An arginine stood out on one loop of this site, with an oppositely charged aspartate just two positions along. Nearby, two short strands and the loop between them displayed a valine, an alanine and more arginines. This surface belonged to our target, a DUF6879 domain-containing protein from Streptomyces, and our starting design was a helical minibinder of 66 residues.

Target sequence: MVCHPWSRSPRPRSVPYWRTRAELITGVERNRLIETCEHDAFHLELRDDYSVPDEDGPFESWLRDEPVDYAFMKPWTQMVKRLTGEGRAVRRVRVVSHPHTPYIRWEHRTTPRNVEAGEDIRWLARHTVPGELVFPFDGKDWWLMDDRLLAVGHTVAGRVRGHEIIDDPKGIAEARSAMPCGPSPSHTANTDPDVMLRANGGRTDDEGRHPGQGRRPSHLS

Starting binder: PVLLMSREELADAVKSMRARGASKQDQEELEEYMRELLENGDDDDAEFVEALRAADSDDDIDALFR

Every structure and every shift in binding described here came from computation, not from experiment. Each mutant was built on the best design so far, which we will call the template, and compared with it. All changes were made in the binder.

## The N-terminus

Pro1→Met left predicted binding essentially unchanged. Proline had made no lasting contact from the binder's opening loop, whereas methionine lay against the target's Thr20 as the binder moved a little. A new contact at a chain end, which is often mobile, may be worth little. We kept the starting template.

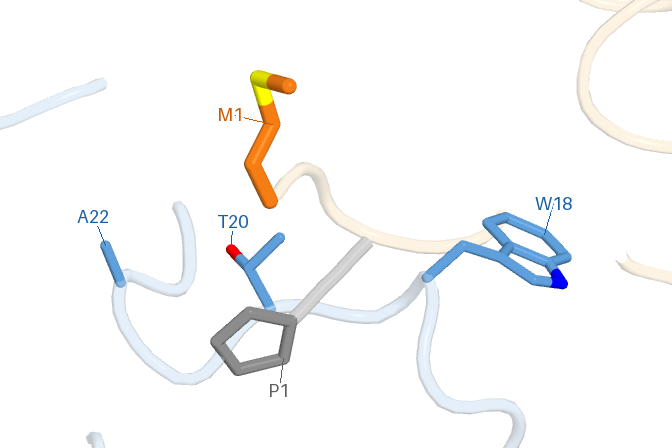
Pro1→Met near the target's Trp18, Thr20 and Ala22, with the old side chain in gray, the new one in orange and target residues in blue. The close-ups each come from a single predicted structure, whose polar contacts are dashed; the text follows the consensus of the predictions, so the two can differ.

## Position 29

With Glu29→Gln, predicted binding was reduced. From helix 2, the glutamate had formed a salt bridge with the target's Arg47 and hydrogen bonds to Thr155 and the backbone of Ala157. The mutant could not be placed reliably. Glutamine is nearly the same size but neutral, so the charge itself probably mattered.

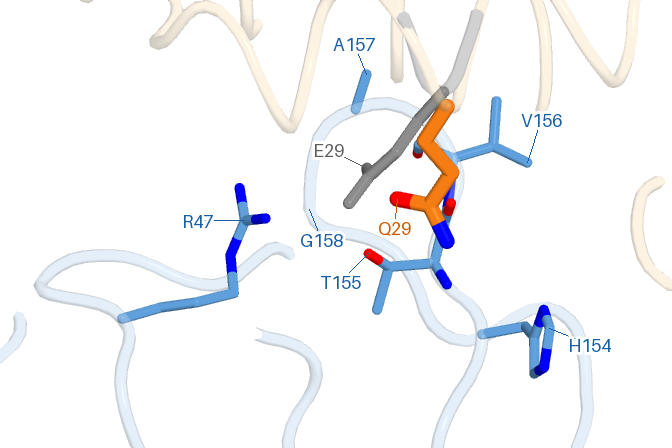
Glu29→Gln, laid onto the template's pose, with the target's Arg47, Thr155 and Ala157.

## Positions 13 and 33

Ala13→Ile + Tyr33→Gln gave neither a predicted gain nor a loss. In helix 1, isoleucine rested against the target's Arg159, as alanine had. In helix 2, glutamine kept the tyrosine's contact with the target's Val156 but not with Arg161. The binder's Glu9 picked up a salt bridge to Arg161, while Glu29 let go of Thr155. These exchanges may have cancelled out, and the template stood.

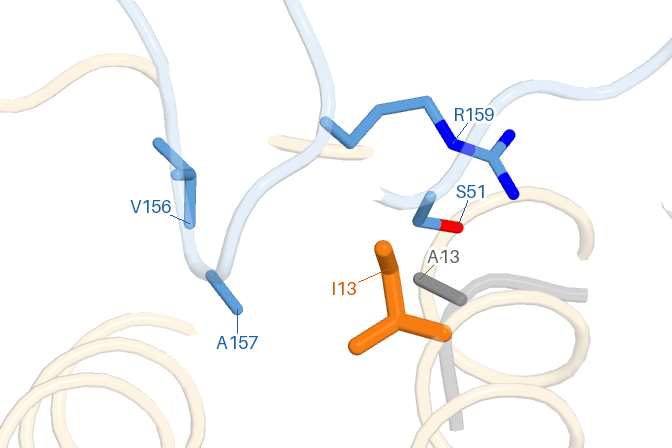
Ala13→Ile beside the target's Val156, Ala157 and Arg159.

## Positions 13 and 25

The modelled interface deteriorated sharply with Ala13→Arg + Gln25→Asn, and no dependable arrangement emerged. Alanine had sat against the target's Arg159, while the glutamine in helix 2 had only grazed Arg47. Since isoleucine had been accommodated at 13, charge repulsion was a likelier culprit than bulk alone, although the change at 25 could have contributed.

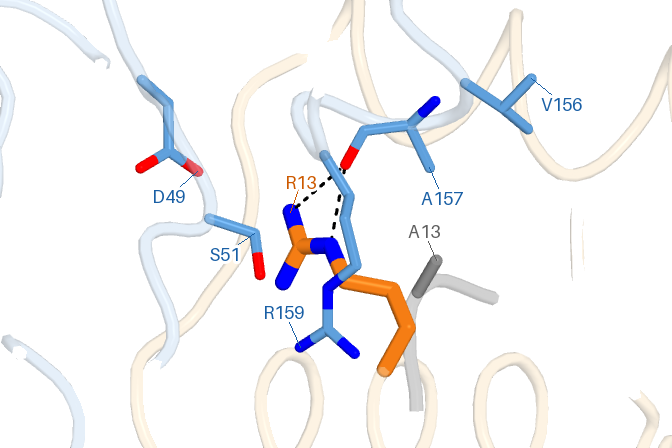
Ala13→Arg with the target's Asp49, Ser51 and Arg159.

## Position 38

Leu38→Arg brought a large predicted gain and became the new template. Neither side chain at this helix 2 position made steady contact with the target, so the contacts did not explain the result. The binder did settle somewhat differently, perhaps through an indirect effect on its own helices.

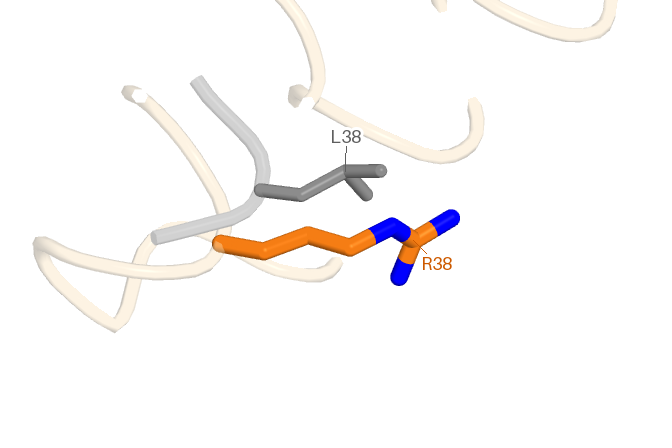
Leu38→Arg, with no target residue close enough to be drawn.

## Position 16

Predicted binding stayed about level with Ser16→Val. The serine in helix 1 had brushed the target's Ser51, and valine added only glancing contacts with Asp56 and Arg159. The binder's Asp12 gained a salt bridge to Arg159, and its Arg20 traded a hydrogen bond to the target's Ala157 backbone for one to the Tyr50 backbone. The rearrangement offered no net benefit, and we left it behind.

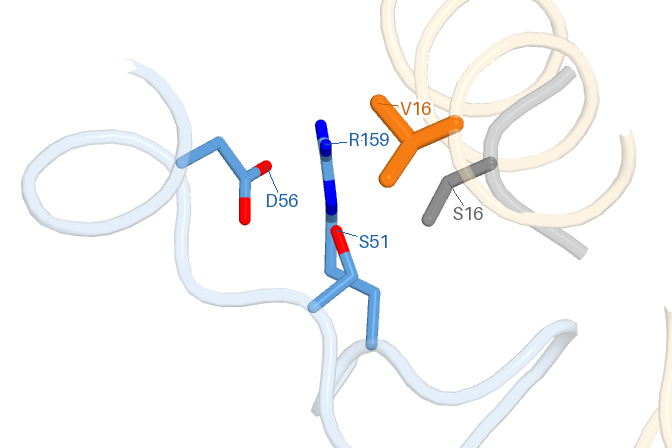
Ser16→Val near the target's Ser51, Asp56 and Arg159.

## Positions 16 and 20

Ser16→Val + Arg20→Gln made the modelled interaction much weaker. Arg20, in helix 1, had formed a salt bridge with the target's Asp49 and a hydrogen bond to the Ala157 backbone, despite lying near the positive Arg47. The mutant adopted another binding arrangement altogether, with neither new residue engaged. Valine alone had been harmless, so suspicion fell on position 20.

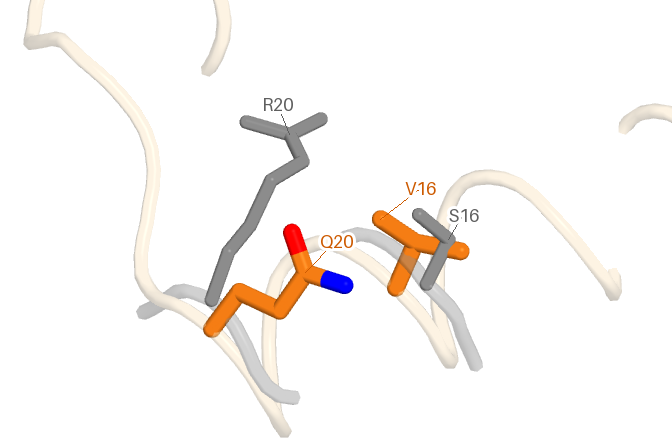
Ser16→Val + Arg20→Gln, with no target residue near enough to show.

## Position 20

Arg20→Gln by itself produced a large predicted loss, with no reliable placement on the target. This change was therefore enough to upset the template without the valine. A shorter, neutral side chain could not supply the salt bridge to the target's Asp49, which this template apparently needed.

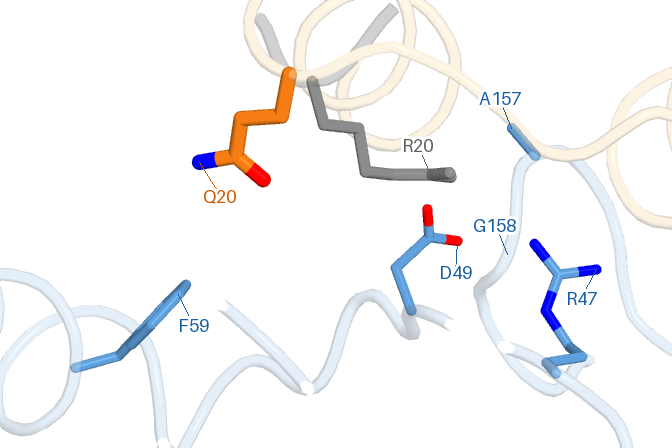
Arg20→Gln, laid onto the template's pose, with the target's Arg47, Asp49 and Ala157.

## Positions 16 and 32

For Ser16→Val + Glu32→Asp, predicted binding was about the same. Valine again made only light contacts, and the binder's Asp12 again paired with the target's Arg159. In helix 2, Glu32 had been close to the target's similarly charged Asp138, whereas the shorter aspartate stayed clear. Any relief from repulsion was too small to show or was offset elsewhere, so the template remained.

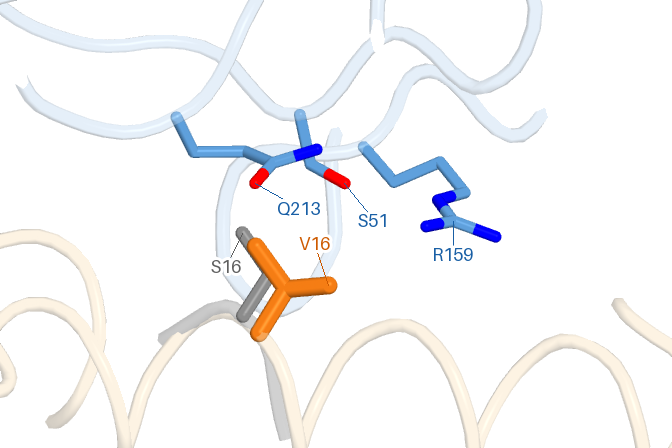
Ser16→Val with the target's Ser51, Arg159 and Gln213.

## Positions 4 and 33

Predicted binding was greatly reduced by Leu4→Asn + Tyr33→Ser, and the complex became uncertain. Leu4, in the opening loop, had no steady partner on the target, but Tyr33 had covered Val156 and Arg161. Glutamine at 33 had still reached the valine in an earlier mutant, and serine may have been too short. An effect from position 4 could not be excluded.

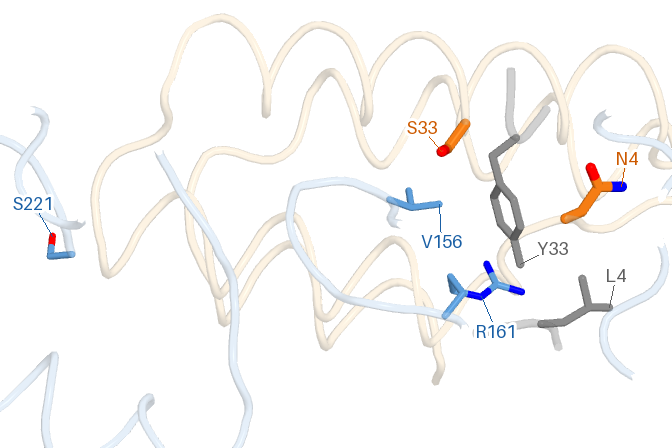
Leu4→Asn + Tyr33→Ser with the target's Val156, Arg161 and Ser221.

## Positions 29 and 36

Glu29→Met + Glu36→Phe also led to a steep predicted loss and left no trustworthy model of the complex. Both helix 2 glutamates had formed salt bridges, Glu29 with the target's Arg47, and Glu36 with Arg21 and Arg161. Hydrophobic side chains could replace neither these charge pairs nor Glu29's hydrogen bonds. That was a plausible cause, though the blame could not be divided between the changes.

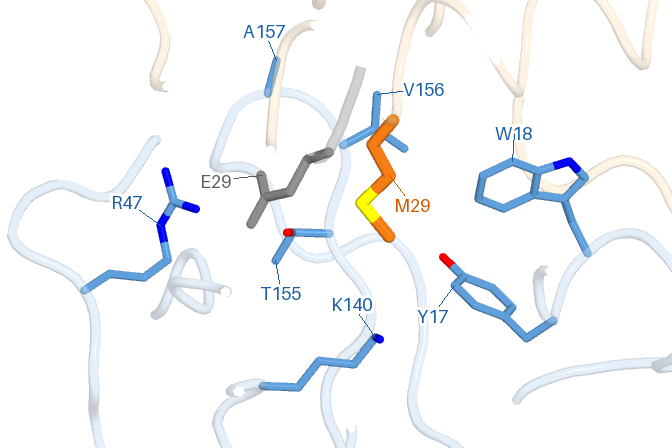
Glu29→Met with the target's Arg47, Thr155, Val156 and Ala157.

## Positions 20 and 26

The modelled interface improved with Arg20→Gln + Asp26→Gly, and both changes entered the template. Gln20 gave up the arginine's salt bridge, instead hydrogen-bonding to the target's Tyr50 backbone and leaning against Phe59. In helix 2, Asp26 had paired with the target's Arg47 but also sat near the negative Asp49, whereas glycine merely skimmed Ala157. The binder's Met17 now reached Asp49, and its Glu29 reached Val156.

Why did the same glutamine fare so differently here? Perhaps Arg20 had been offsetting the repulsion between the binder's Asp26 and the target's Asp49. Removing only the arginine would have exposed that conflict, while removing both charges resolved it. Glycine was never tried alone, so the gain belonged to the pair.

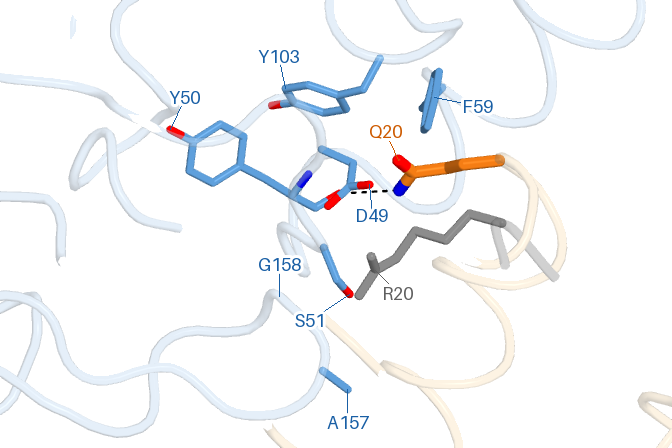
Arg20→Gln among the target's Asp49, Tyr50, Phe59 and Tyr103.

## Positions 20 and 29

With Gln20→Ile + Glu29→Ser, the modelled interaction became far weaker, and the binder found no convincing position. Isoleucine's side chain could not reproduce the hydrogen bond to the target's Tyr50. Serine lacked the charge and reach with which Glu29 had engaged Arg47, Thr155 and the backbone of Ala157 and Gly158. Either change might have been responsible, though position 29 had already proved sensitive.

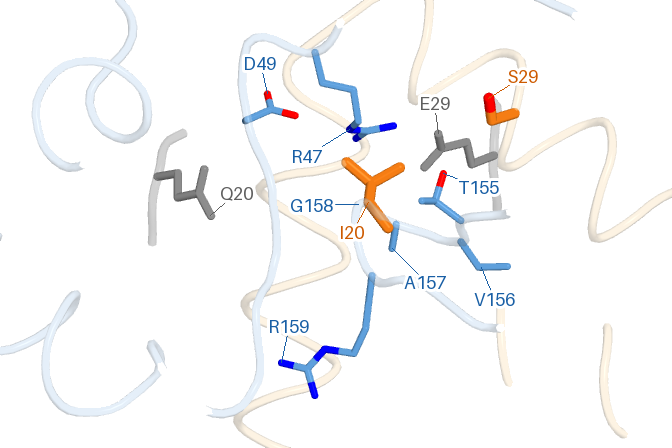
Gln20→Ile + Glu29→Ser, laid onto the template's pose, with the target's Arg47, Asp49, Thr155 and Ala157.

## Position 3

Leu3→Ile made no real difference to predicted binding and was not kept. In the opening loop, leucine had nestled against the target's Leu24 and Ile25. Isoleucine retained the Leu24 contact, and its backbone formed a hydrogen bond to Arg161. This hydrophobic patch seemed to accept either shape.

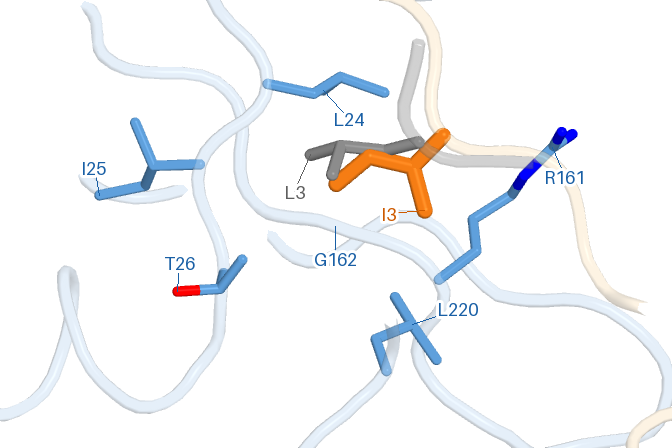
Leu3→Ile beside the target's Leu24, Ile25 and Arg161.

## Positions 10 and 36

A large predicted loss followed Leu10→Phe + Glu36→Thr. In helix 1, phenylalanine still met the target's Val156, but Thr36 lost the salt bridge to Arg161. As the binder moved, its Leu3 slipped off the target's Leu24, and its Glu29 no longer lay snugly against Thr155 and Val156. The missing charge, the bulkier ring or both may have loosened the fit.

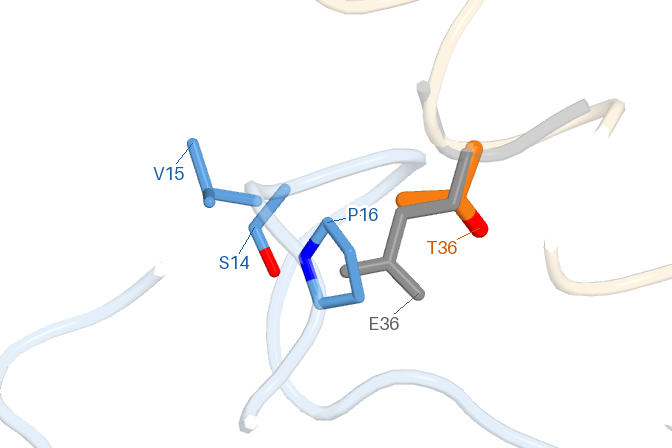
Glu36→Thr with the target's Ser14, Val15 and Pro16.

## Positions 22 and 60

Predicted binding was improved by Ala22→Gly + Asp60→Glu, which became the template. Position 22 lay in the loop between the first two helices and position 60 in helix 4, and neither held a steady target contact before or after. The binder adjusted its position, and its Met17 left the target's Asp49. Glycine may have eased the turn, but the contacts gave no explanation, and neither change was tested separately.

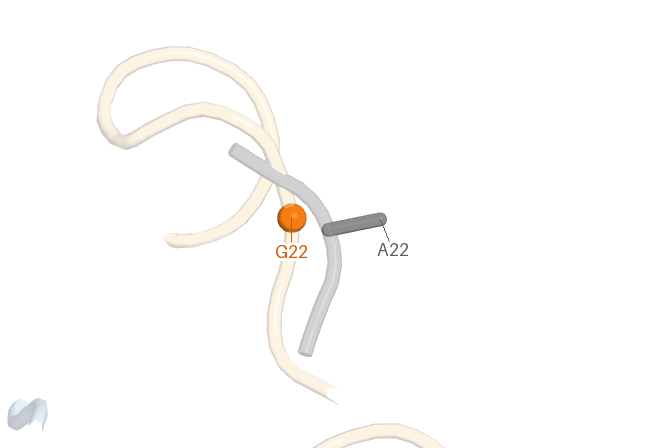
Ala22→Gly, with no target residue within drawing distance.

## Position 16 on this template

Ser16→Val left the modelled interaction about as strong as before. Serine now rested against the target's Ser51, and valine extended that contact to Asp56 and Phe59. Meanwhile, the binder's Gln20 touched Pro102 but lost its hydrogen bond to the Tyr50 backbone, possibly cancelling the extra packing. Serine stayed.

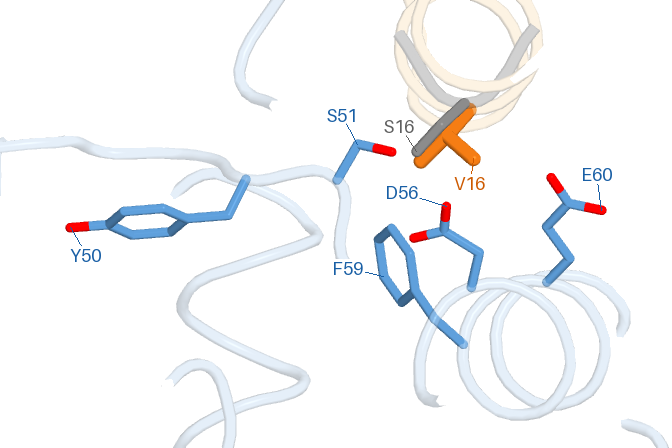
Ser16→Val with the target's Tyr50, Ser51, Asp56 and Phe59.

## A charge at position 16

Ser16→Lys resulted in a predicted loss. Lysine formed a salt bridge with the target's Asp56 but also came near the positive Arg159. Likewise, the binder's Asp12 paired with Arg159 while approaching the negative Asp56. On this mixed surface, each new attraction came with a repulsion, which may have outweighed it.

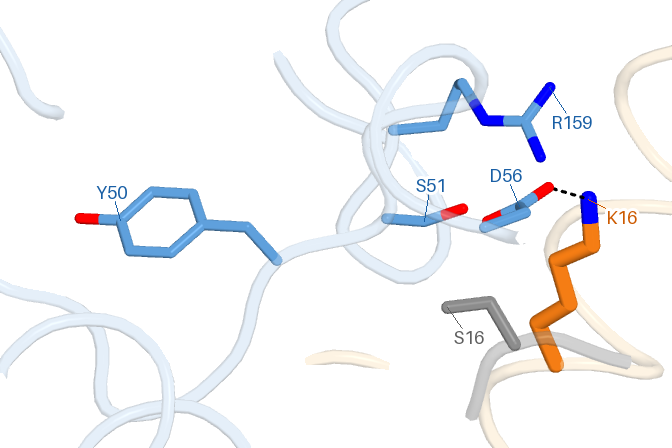
Ser16→Lys with the target's Ser51, Asp56 and Arg159.

## What the target wanted

The best design carried Arg20→Gln + Ala22→Gly + Asp26→Gly + Leu38→Arg + Asp60→Glu. Its predicted binding was greatly improved over the start, and its interface was modelled with confidence.

Final binder: PVLLMSREELADAVKSMRAQGGSKQGQEELEEYMRELRENGDDDDAEFVEALRAADSDDEIDALFR

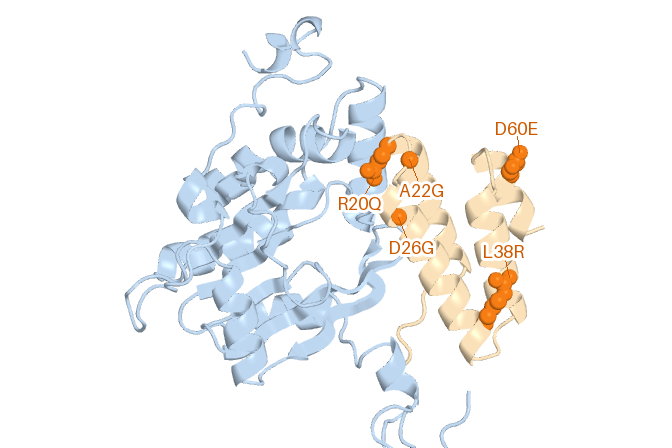
The final complex, with the target in pale blue, the binder in pale orange and the side chains that differ from the start as orange spheres.

The predictions most clearly favored glutamate at binder position 29, where it paired with the target's Arg47 and hydrogen-bonded to Thr155 and the Ala157–Gly158 backbone. They also supported glutamate at 36, facing Arg161, although it was only ever replaced alongside other changes.

Around these charges, the favored design supplied mostly hydrophobic side chains. Leu3 met the target's Leu24 and Ile25, and isoleucine served equally well. Met5, Leu10 and Tyr33 surrounded the target's Val156, while Met17 and Leu30 covered Ala157, and Ala13 lay against Arg159. Of these, positions 5, 17 and 30 were never varied.

Near the target's Tyr50, Phe59 and Tyr103, the predictions preferred neutral, polar Gln20, but only in company with Gly26. Position 16 suited a small, uncharged serine or valine. Arg38 and the Gly22 and Glu60 pair were favored without any steady target contact.

The predictions argued against neutralizing Glu29, removing Arg20 while keeping Asp26, and placing lysine at 16. Less certainly, they discouraged arginine at 13, serine at 33 and the loss of Glu36. On this surface of interleaved charges, they favored weighing each salt bridge against the like charges beside it.